Side-chain choices in a minibinder for a lambda repressor-like regulator

A phenylalanine, flanked by leucines and an arginine on the same helix, marks the binding site on this target, a lambda repressor-like predicted transcriptional regulator from Actinomycetes. Every structure and outcome here is computed, and nothing is measured.

Target sequence: MSNRDELIAAITEWTAHAVQAEIDRSGMTKVAVSDETGIPYPTLNRKLAAKTEFSFRELLLLAEALNVEPSTFTPPAFERHRTEVQLEHRPAA

Starting minibinder, 90 residues: MSKEEKLEALAIASAAYILRQLFRMDIKSVEEAFEIAEELAKIFVSDILDVYDDIFDSEEDRKEFGDKLYDAAMKLVKEEVEKQAKEAAQ

Co-folded model of the target and the binder:
Amino acid sequence: MSNRDELIAAITEWTAHAVQAEIDRSGMTKVAVSDETGIPYPTLNRKLAAKTEFSFRELLLLAEALNVEPSTFTPPAFERHRTEVQLEHRPAA
Amino acid sequence: MSKEEKLEALAIASAAYILRQLFRMDIKSVEEAFEIAEELAKIFVSDILDVYDDIFDSEEDRKEFGDKLYDAAMKLVKEEVEKQAKEAAQ
């Protein structure tokens, strides 16, 4: 039992919710997303339920299928800006 | 989206995912964090080059993109690791 484990679970759930939201926004079925990405449907369902974590490769494939940037599915620690300027504008507060 | 814009977006995504993995680990020093981050970056760059294989004009173009991506992602990771280590020391 640890705060690290709880935070990791929250991050996993955050990512799963972000992927589900983009699937919903796209109008694609989960079956269509499974076919497009090559992620088996049972695997996709388990990961959308946050039972296991999406791999980096799976997030890249999902981003391509859903026509979004891969950073859409990561917690926004770095996501203030998308350009080279983002490296210099990390908020202090 | 241009190749340069993809590189920037992918570097940010790679760095964020590397930091997410480092956070899960009980890392004892900045040096250990950098060593692990380098290995993760090699893996994630390889994944990116495979998924985006259709944007490269040649093997040289592919290698150049991968090298630039690795460098950009590692710069972001190292800056954040050093920042967090400095804040933890205060």
């Amino acid at each position: 039992m640890s705060n690290r484990d709880e935070l990791i679970a929250a991050i996993t759930e955050w990512t799963a919710h972000a992927v589900q939201a983009e699937i919903d926004r796209s109008g694609m079925t989960k079956v269509a997303v499974s076919d497009e990405t090559g992620i088996p449907y049972p695997t996709l369902n388990r990961k959308l339920a946050a039972k296991t974590e999406f791999s980096f490769r799976e997030l890249l494939l999902l981003a391509e299928a859903l026509n979004v940037e891969p950073s859409t599915f990561t917690p926004p620690a770095f996501e203030r800006h998308r350009t080279e300027v983002q490296l210099e504008h990390r908020p202090a507060a | 989206m241009s190749k340069e814009e993809k590189l920037e977006a992918l570097a940010i995504a790679s760095a964020a995912y590397i930091l997410r993995q480092l956070f899960r680990m009980d890392i004892k020093s900045v040096e250990e964090a950098f060593e692990i981050a380098e290995e993760l970056a090699k893996i994630f760059v390889s994944d990116i080059l495979d998924v985006y294989d259709d944007i490269f004009d040649s093997e040289e173009d592919r290698k150049e993109f991968g090298d630039k991506l690795y460098d950009a992602a590692m710069k972001l990771v190292k800056e954040e690791v050093e920042k967090q280590a400095k804040e933890a020391a205060q």

The binder faces target Phe56 and its surroundings with its first two helices. Each candidate makes one substitution in the parent sequence, meaning the best binder so far.

1. Q: Binder Tyr17, in helix 1, hydrogen-bonds to the target's Phe54 backbone and rests against its Phe56 and Leu59. How does Tyr17 to Trp fare? A: It ranks worse. No reliable binding arrangement emerges, perhaps because the larger ring cannot fit where tyrosine sits.

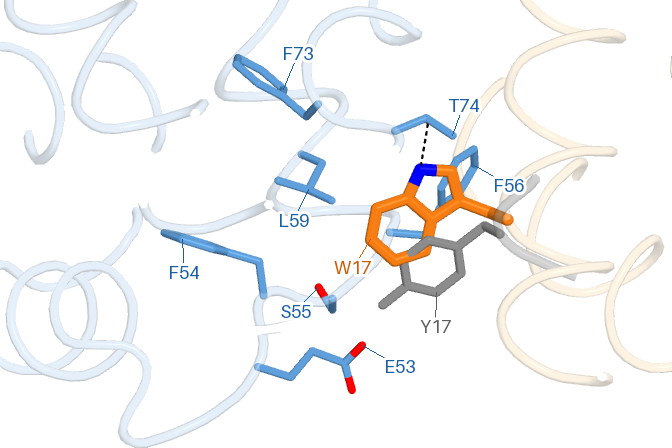
Tyr17 to Trp, with the old side chain gray, the new one orange, and target residues including Phe54, Phe56 and Leu59 blue. The close-ups each come from a single predicted structure, whose polar contacts are dashed; the text goes by what most predictions agree on, which may be fewer bonds.

2. Q: Ala16, in binder helix 1, touches Thr74 in a target loop. What follows from Ala16 to Phe? A: The calculation disfavors it. The binder's placement becomes uncertain, suggesting too little room for an aromatic ring.

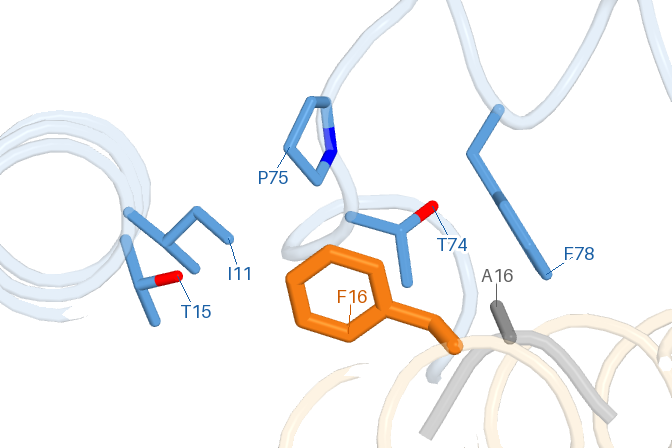
Ala16 to Phe, with target Thr74, Pro75 and Phe78.

3. Q: At the same contact with target Thr74, what does Ala16 to Asn do? A: The modelled interaction gets stronger, and this becomes the parent sequence. Asn16 hydrogen-bonds to the target's Thr74 backbone and also meets its Pro75 and Pro76. The binder shifts, bringing its Leu10 onto target Pro70 and its Tyr17 onto target Ser55, while its Tyr52 leaves target Glu64. A compact amide probably suits the loop's accessible backbone.

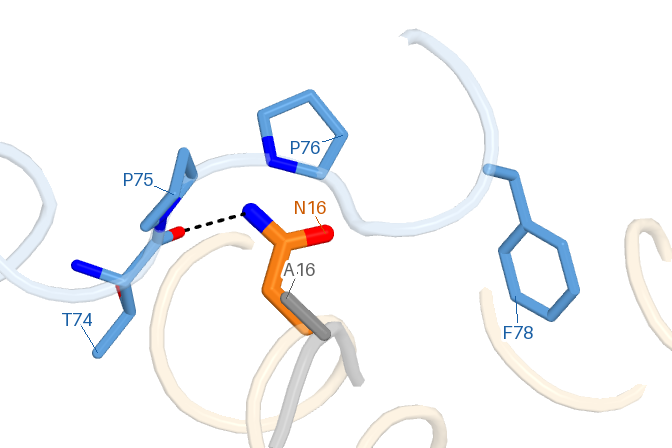
Ala16 to Asn, with target Thr74, Pro75 and Pro76.

4. Q: Binder Asp47, in helix 2, forms a salt bridge with target Arg57. Where does Asp47 to Leu rank? A: Far below the parent sequence. The binder cannot be placed with confidence, plausibly because a hydrocarbon is a poor partner for the arginine's positive charge.

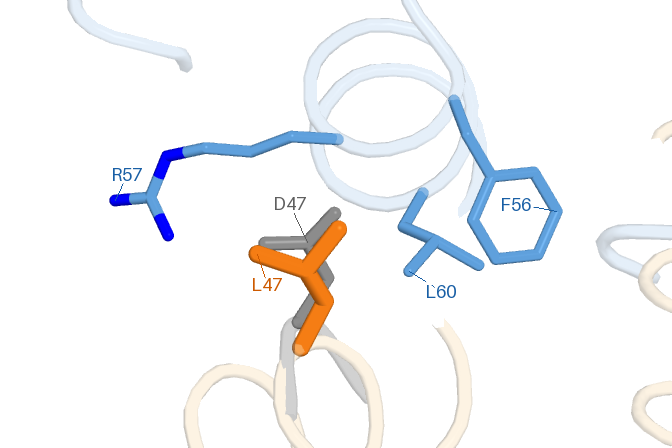
Asp47 to Leu, with target Phe56, Arg57 and Leu60.

5. Q: Starting from that salt bridge to target Arg57, how does Asp47 to Glu compare? A: It ranks about level, and Asp47 stays. Glutamate only grazes target Phe56, Arg57 and Leu60. Taken with the leucine result, this suggests that charge or polarity matters more than the exact salt bridge.

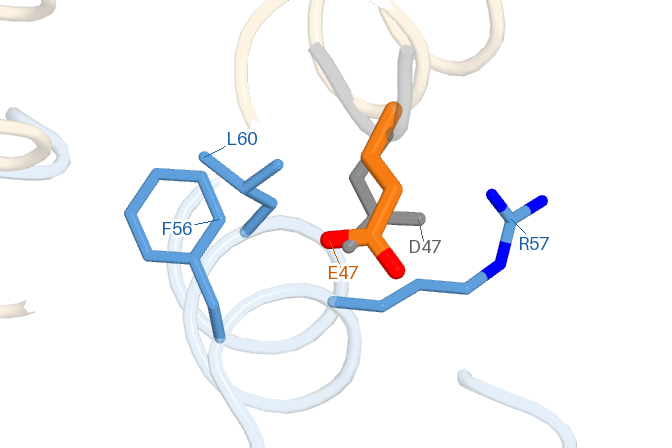
Asp47 to Glu, with target Phe56, Arg57 and Leu60.

6. Q: Val51, in binder helix 2, lies against target Leu60 and Leu61. What is the effect of Val51 to Phe? A: It is expected to reduce affinity. The ring keeps those contacts and reaches target Glu64, but binder Asn16 loses its backbone hydrogen bond, and binder Asp47 and Ile48 lose packing against target Arg57 and Leu60, respectively. The bulk seems to loosen the surrounding fit.

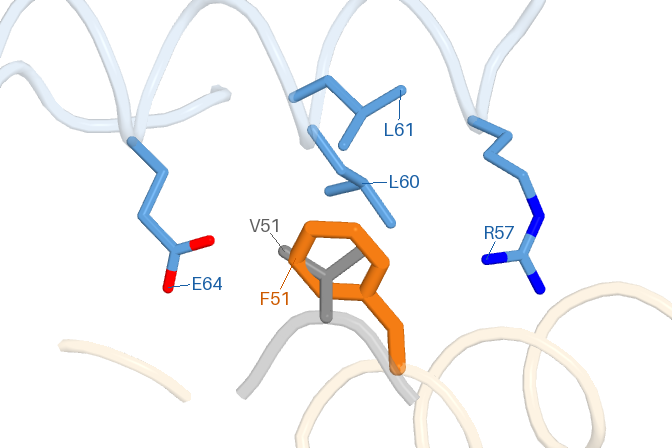
Val51 to Phe, with target Leu60, Leu61 and Glu64.

7. Q: Binder Ile48, in helix 2, contacts target Phe56 and Leu60. How does Ile48 to Tyr fare? A: It scores below the parent sequence. Tyrosine keeps target Leu60 but loses Phe56, although binder Tyr52 regains contact with target Glu64. A long ring with a polar tip may fit this nonpolar patch poorly.

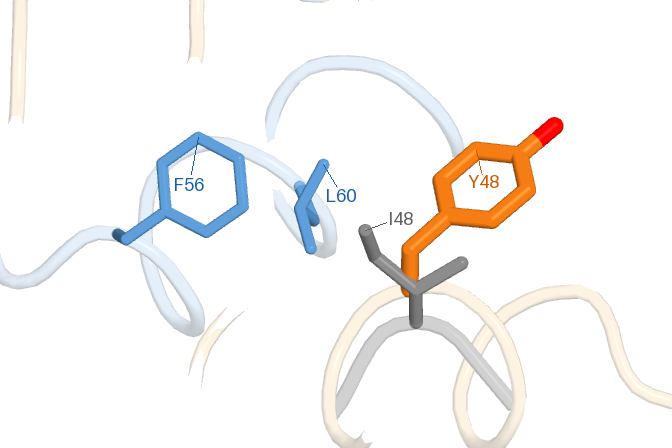
Ile48 to Tyr, with target Phe56 and Leu60.

8. Q: Ser14, in binder helix 1, just brushes target Phe56. What does Ser14 to Thr do? A: The ranking is essentially unchanged, so serine remains. Threonine makes the same faint contact, and its extra methyl group apparently matters little.

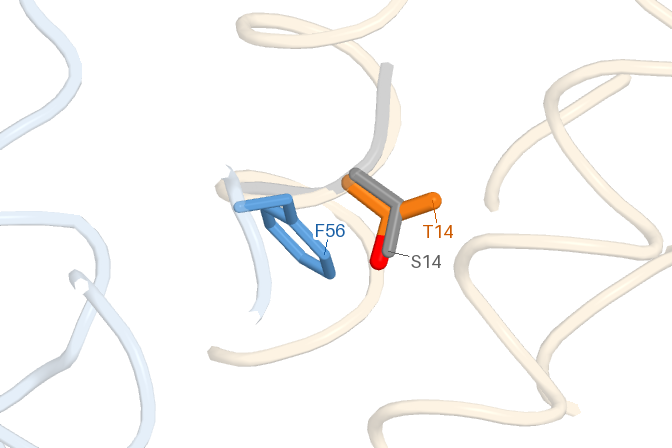
Ser14 to Thr, with target Phe56.

9. Q: Binder Arg20, in helix 1, lies along target Ile11, hydrogen-bonds to target Thr15 and forms a salt bridge with target Glu53. What about Arg20 to Ala? A: The modelled interaction gets weaker. Alanine scarcely reaches target Ile11 and Pro75, and the loss of arginine's length and polar bonds is the likely cost.

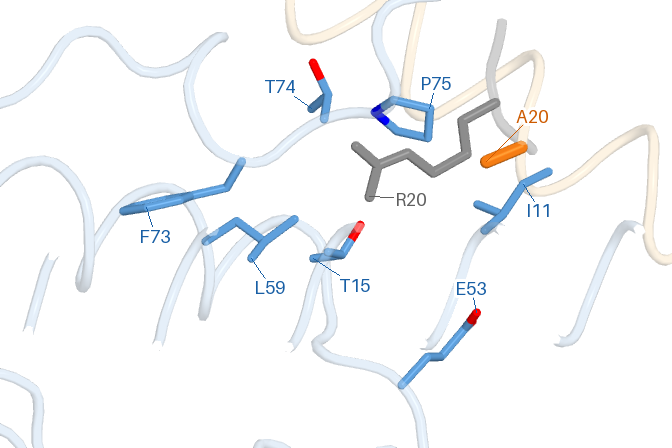
Arg20 to Ala, with target Ile11, Thr15 and Glu53.

10. Q: Binder Tyr17 now hydrogen-bonds to the target backbone at Phe54 and Phe56, and touches target Ser55, Phe56 and Leu59. How does Tyr17 to Phe compare? A: It ranks worse. The ring contacts target Phe56, Leu59 and Thr74 without hydrogen bonding. Binder Tyr52 meets target Glu64, while binder Asp47 loses packing against target Arg57. The hydroxyl, absent from tryptophan too, probably anchors this position.

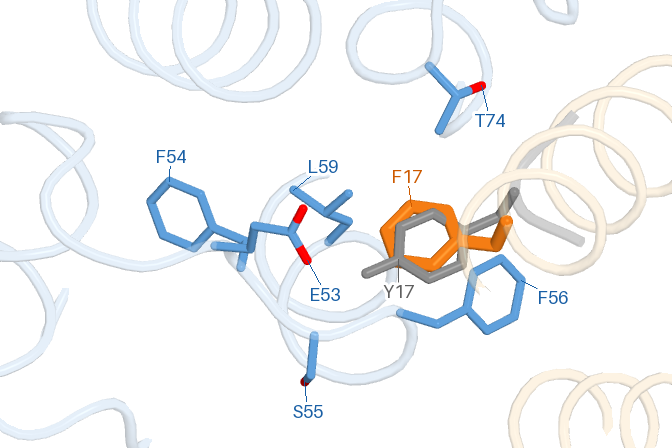
Tyr17 to Phe, with target Phe54, Ser55, Phe56 and Leu59.

11. Q: Binder Ile48 still sits against target Phe56 and Leu60. What follows from Ile48 to Val? A: The calculation favors it, and it is carried forward. Valine keeps both contacts, and binder Tyr52 again touches and hydrogen-bonds to target Glu64. Smaller than isoleucine or tyrosine, valine may let helix 2 settle more comfortably.

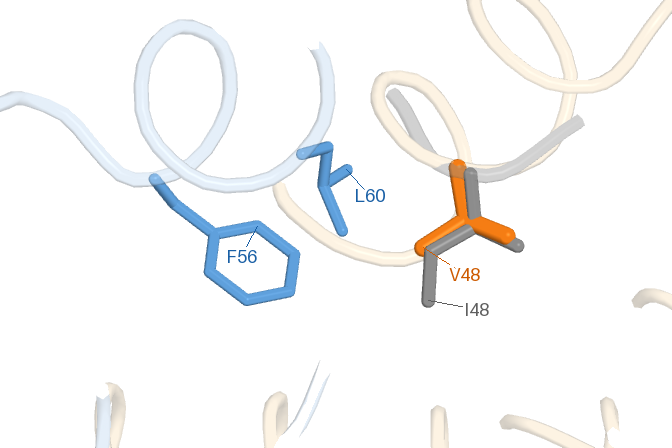
Ile48 to Val, with target Phe56 and Leu60.

12. Q: Arg24, at the end of binder helix 1, touches target Ile8 and forms a salt bridge with target Glu53. What does Arg24 to Met do? A: It is expected to enhance affinity and joins the parent sequence. Methionine rests against both residues without the salt bridge. A flexible nonpolar chain plausibly suits target Ile8, while binder Arg20 can still balance the glutamate's charge.

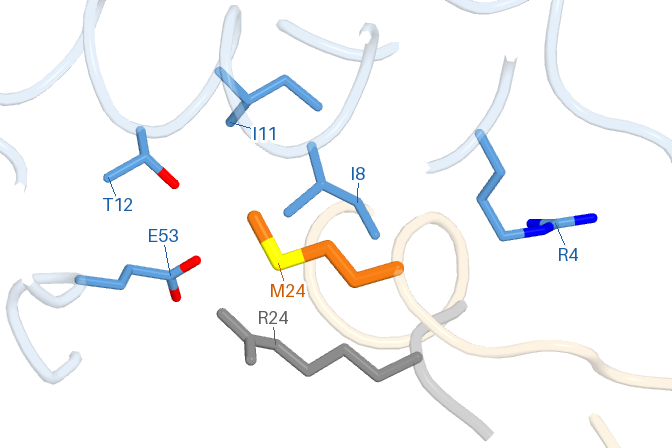
Arg24 to Met, with target Ile8, Ile11 and Glu53.

13. Q: Binder Ser14 remains at the edge of target Phe56. Where does Ser14 to Ile rank? A: Below the parent sequence. Isoleucine makes fuller contact with the ring, but the binder shifts: its Phe23 reaches target Ile8, and its Tyr52 loses the hydrogen bond to target Glu64. A side chain larger than threonine may act as a wedge.

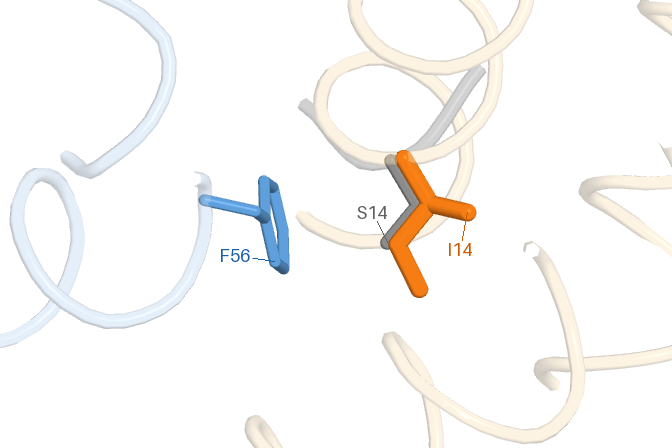
Ser14 to Ile, with target Phe56.

14. Q: Ser29, in a binder loop, has no consistent partner on the target. How does Ser29 to Glu fare? A: It is disfavored by the calculation. Glutamate skims target Glu88, binder Phe23 meets target Ile8, and binder Met24 gains a backbone hydrogen bond with target Arg4. Like charges may repel, but so faint a contact leaves the cause unclear.

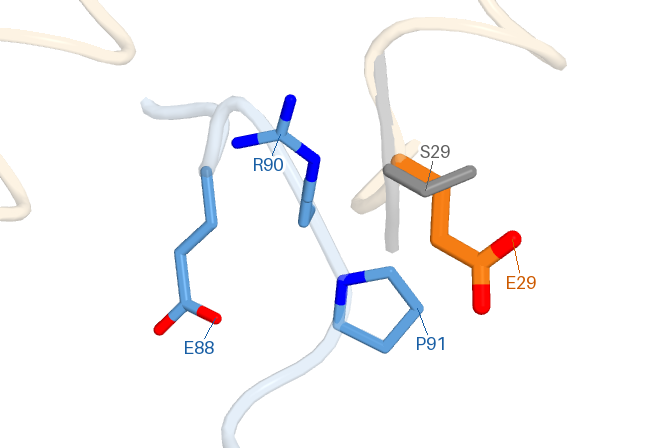
Ser29 to Glu, with target Glu88, Arg90 and Pro91.

15. Q: Binder Gln21, in helix 1, hydrogen-bonds to target Glu53. What is the effect of Gln21 to His? A: The modelled interaction gets much weaker. Histidine holds no lasting contact, and the binder moves, its Met24 gaining a backbone hydrogen bond with target Arg4. The rigid ring may lack glutamine's reach, though that alone hardly explains so large a drop.

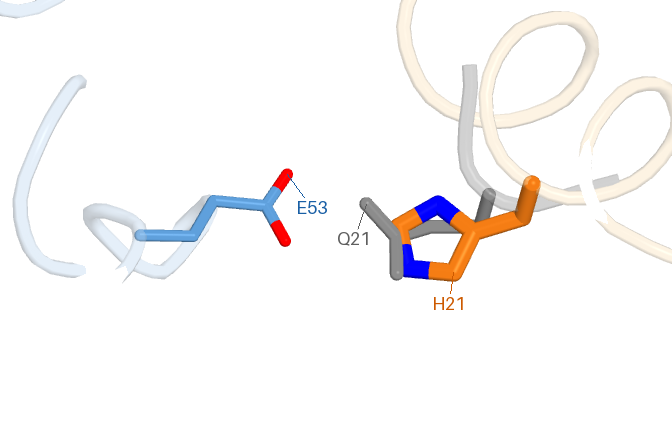
Gln21 to His, with target Glu53.

16. Q: Ala9, in binder helix 1, rests on Pro70 in a target loop. What about Ala9 to Leu? A: This candidate ranks worse. Leucine contacts target Glu69 instead, probably trading a close nonpolar fit for a poorly matched charged neighbor.

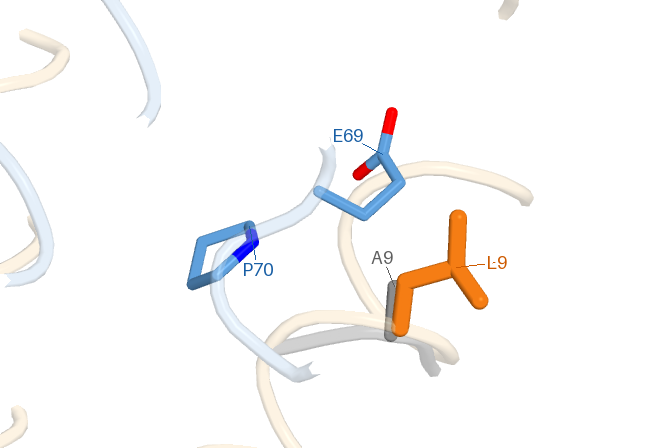
Ala9 to Leu, with target Glu69 and Pro70.

17. Q: In the current parent sequence, Tyr17 hydrogen-bonds to the target's Phe54 backbone and touches its Ser55, Phe56, Leu59 and Thr74. How does Tyr17 to Phe fare here? A: Again it scores below the parent sequence. The binder shifts, and the ring keeps only target Phe56 and Leu59, further evidence that the hydroxyl helps position it.

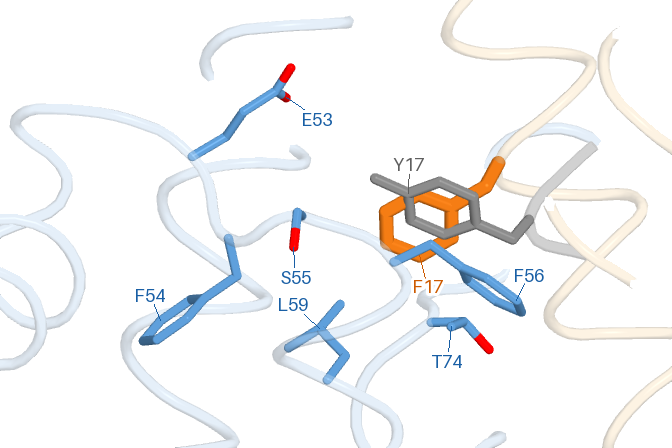
Tyr17 to Phe, with target Phe54, Phe56, Leu59 and Thr74.

18. Q: Phe23, late in binder helix 1, contacts target Leu7, Ile11 and His81 and makes a backbone hydrogen bond with target Arg4. What does Phe23 to Glu do? A: It ranks better and becomes the parent sequence. Glutamate keeps only the backbone bond and the contact with target Leu7, while the binder shifts and its Tyr17 leaves target Ser55. A negative charge near target Arg4 may help, but the contacts do not explain the gain.

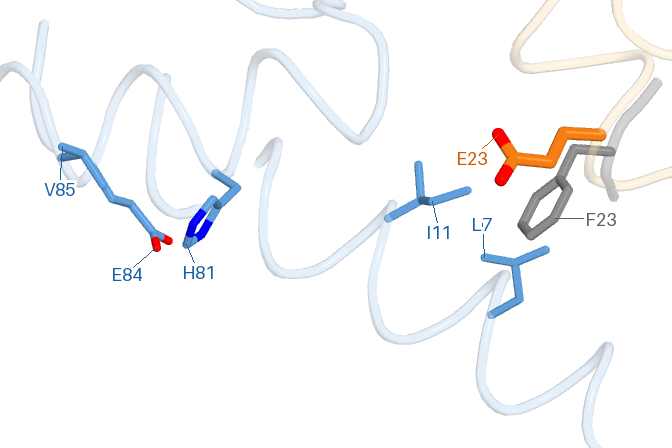
Phe23 to Glu, with target Leu7, Ile11 and His81.

19. Q: Binder Ser14 still makes only glancing contact with target Phe56. How does Ser14 to Tyr compare? A: It is expected to reduce affinity sharply. The new ring presses against target Phe56, and binder Lys6 gains a salt bridge with target Glu64. However, binder Tyr17 loses its bond to target Phe54 and its contact with target Leu59, and binder Phe44 leaves target Phe56. Tyrosine seems to crowd the site more severely than isoleucine.

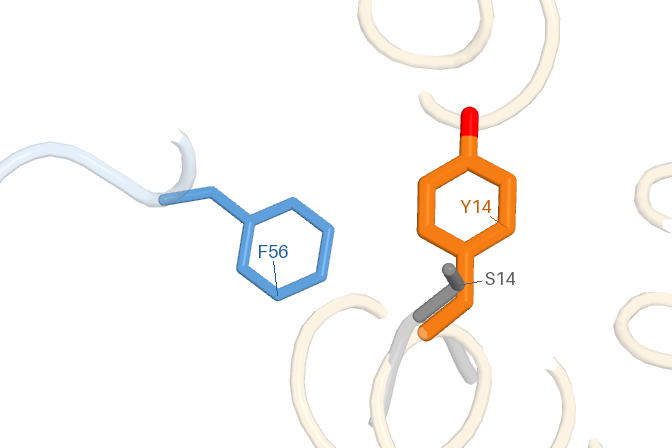
Ser14 to Tyr, with target Phe56.

The best design overall is candidate 18, which carries Ala16 to Asn, Phe23 to Glu, Arg24 to Met and Ile48 to Val. It ranks far better than the start, and its interface is predicted with confidence.

Final sequence: MSKEEKLEALAIASANYILRQLEMMDIKSVEEAFEIAEELAKIFVSDVLDVYDDIFDSEEDRKEFGDKLYDAAMKLVKEEVEKQAKEAAQ

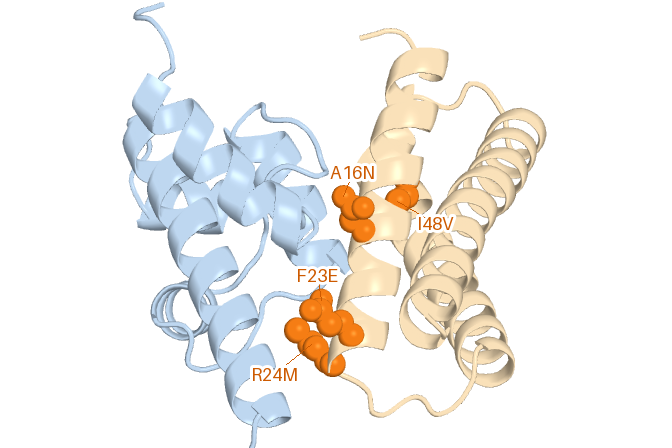
The final complex, with the target pale blue, the binder pale orange, and side chains that differ from the start as orange spheres.

The predictions favor a binder that surrounds target Phe56 without crowding it. Binder Tyr17 supplies a ring for packing and a hydroxyl for the target's Phe54 backbone, with binder Ala13 and Phe44 also against target Phe56. Valines at binder positions 48 and 51 suit the nonpolar strip running on to target Leu60 and Leu61. Along the target loop, the preferred binder residues are a small Ala9 against target Pro70 and a compact, polar Asn16 against the target's Thr74 backbone.

Around this core, the calculations favor binder Arg20 and Gln21 near target Glu53, and an acidic residue at binder position 47, which joins binder Asp50 opposite target Arg57. At the end of helix 1 they prefer Glu23 and a nonpolar Met24, while the adjoining binder loop engages target Arg4 through Met25 and Asp26. They disfavor large side chains at binder positions 9, 14, 16, 48 and 51, glutamate at 29, and substitutions that remove the polar interactions at 17, 20, 21 or 47, apart from the tolerated exchange of one acid for another at 47.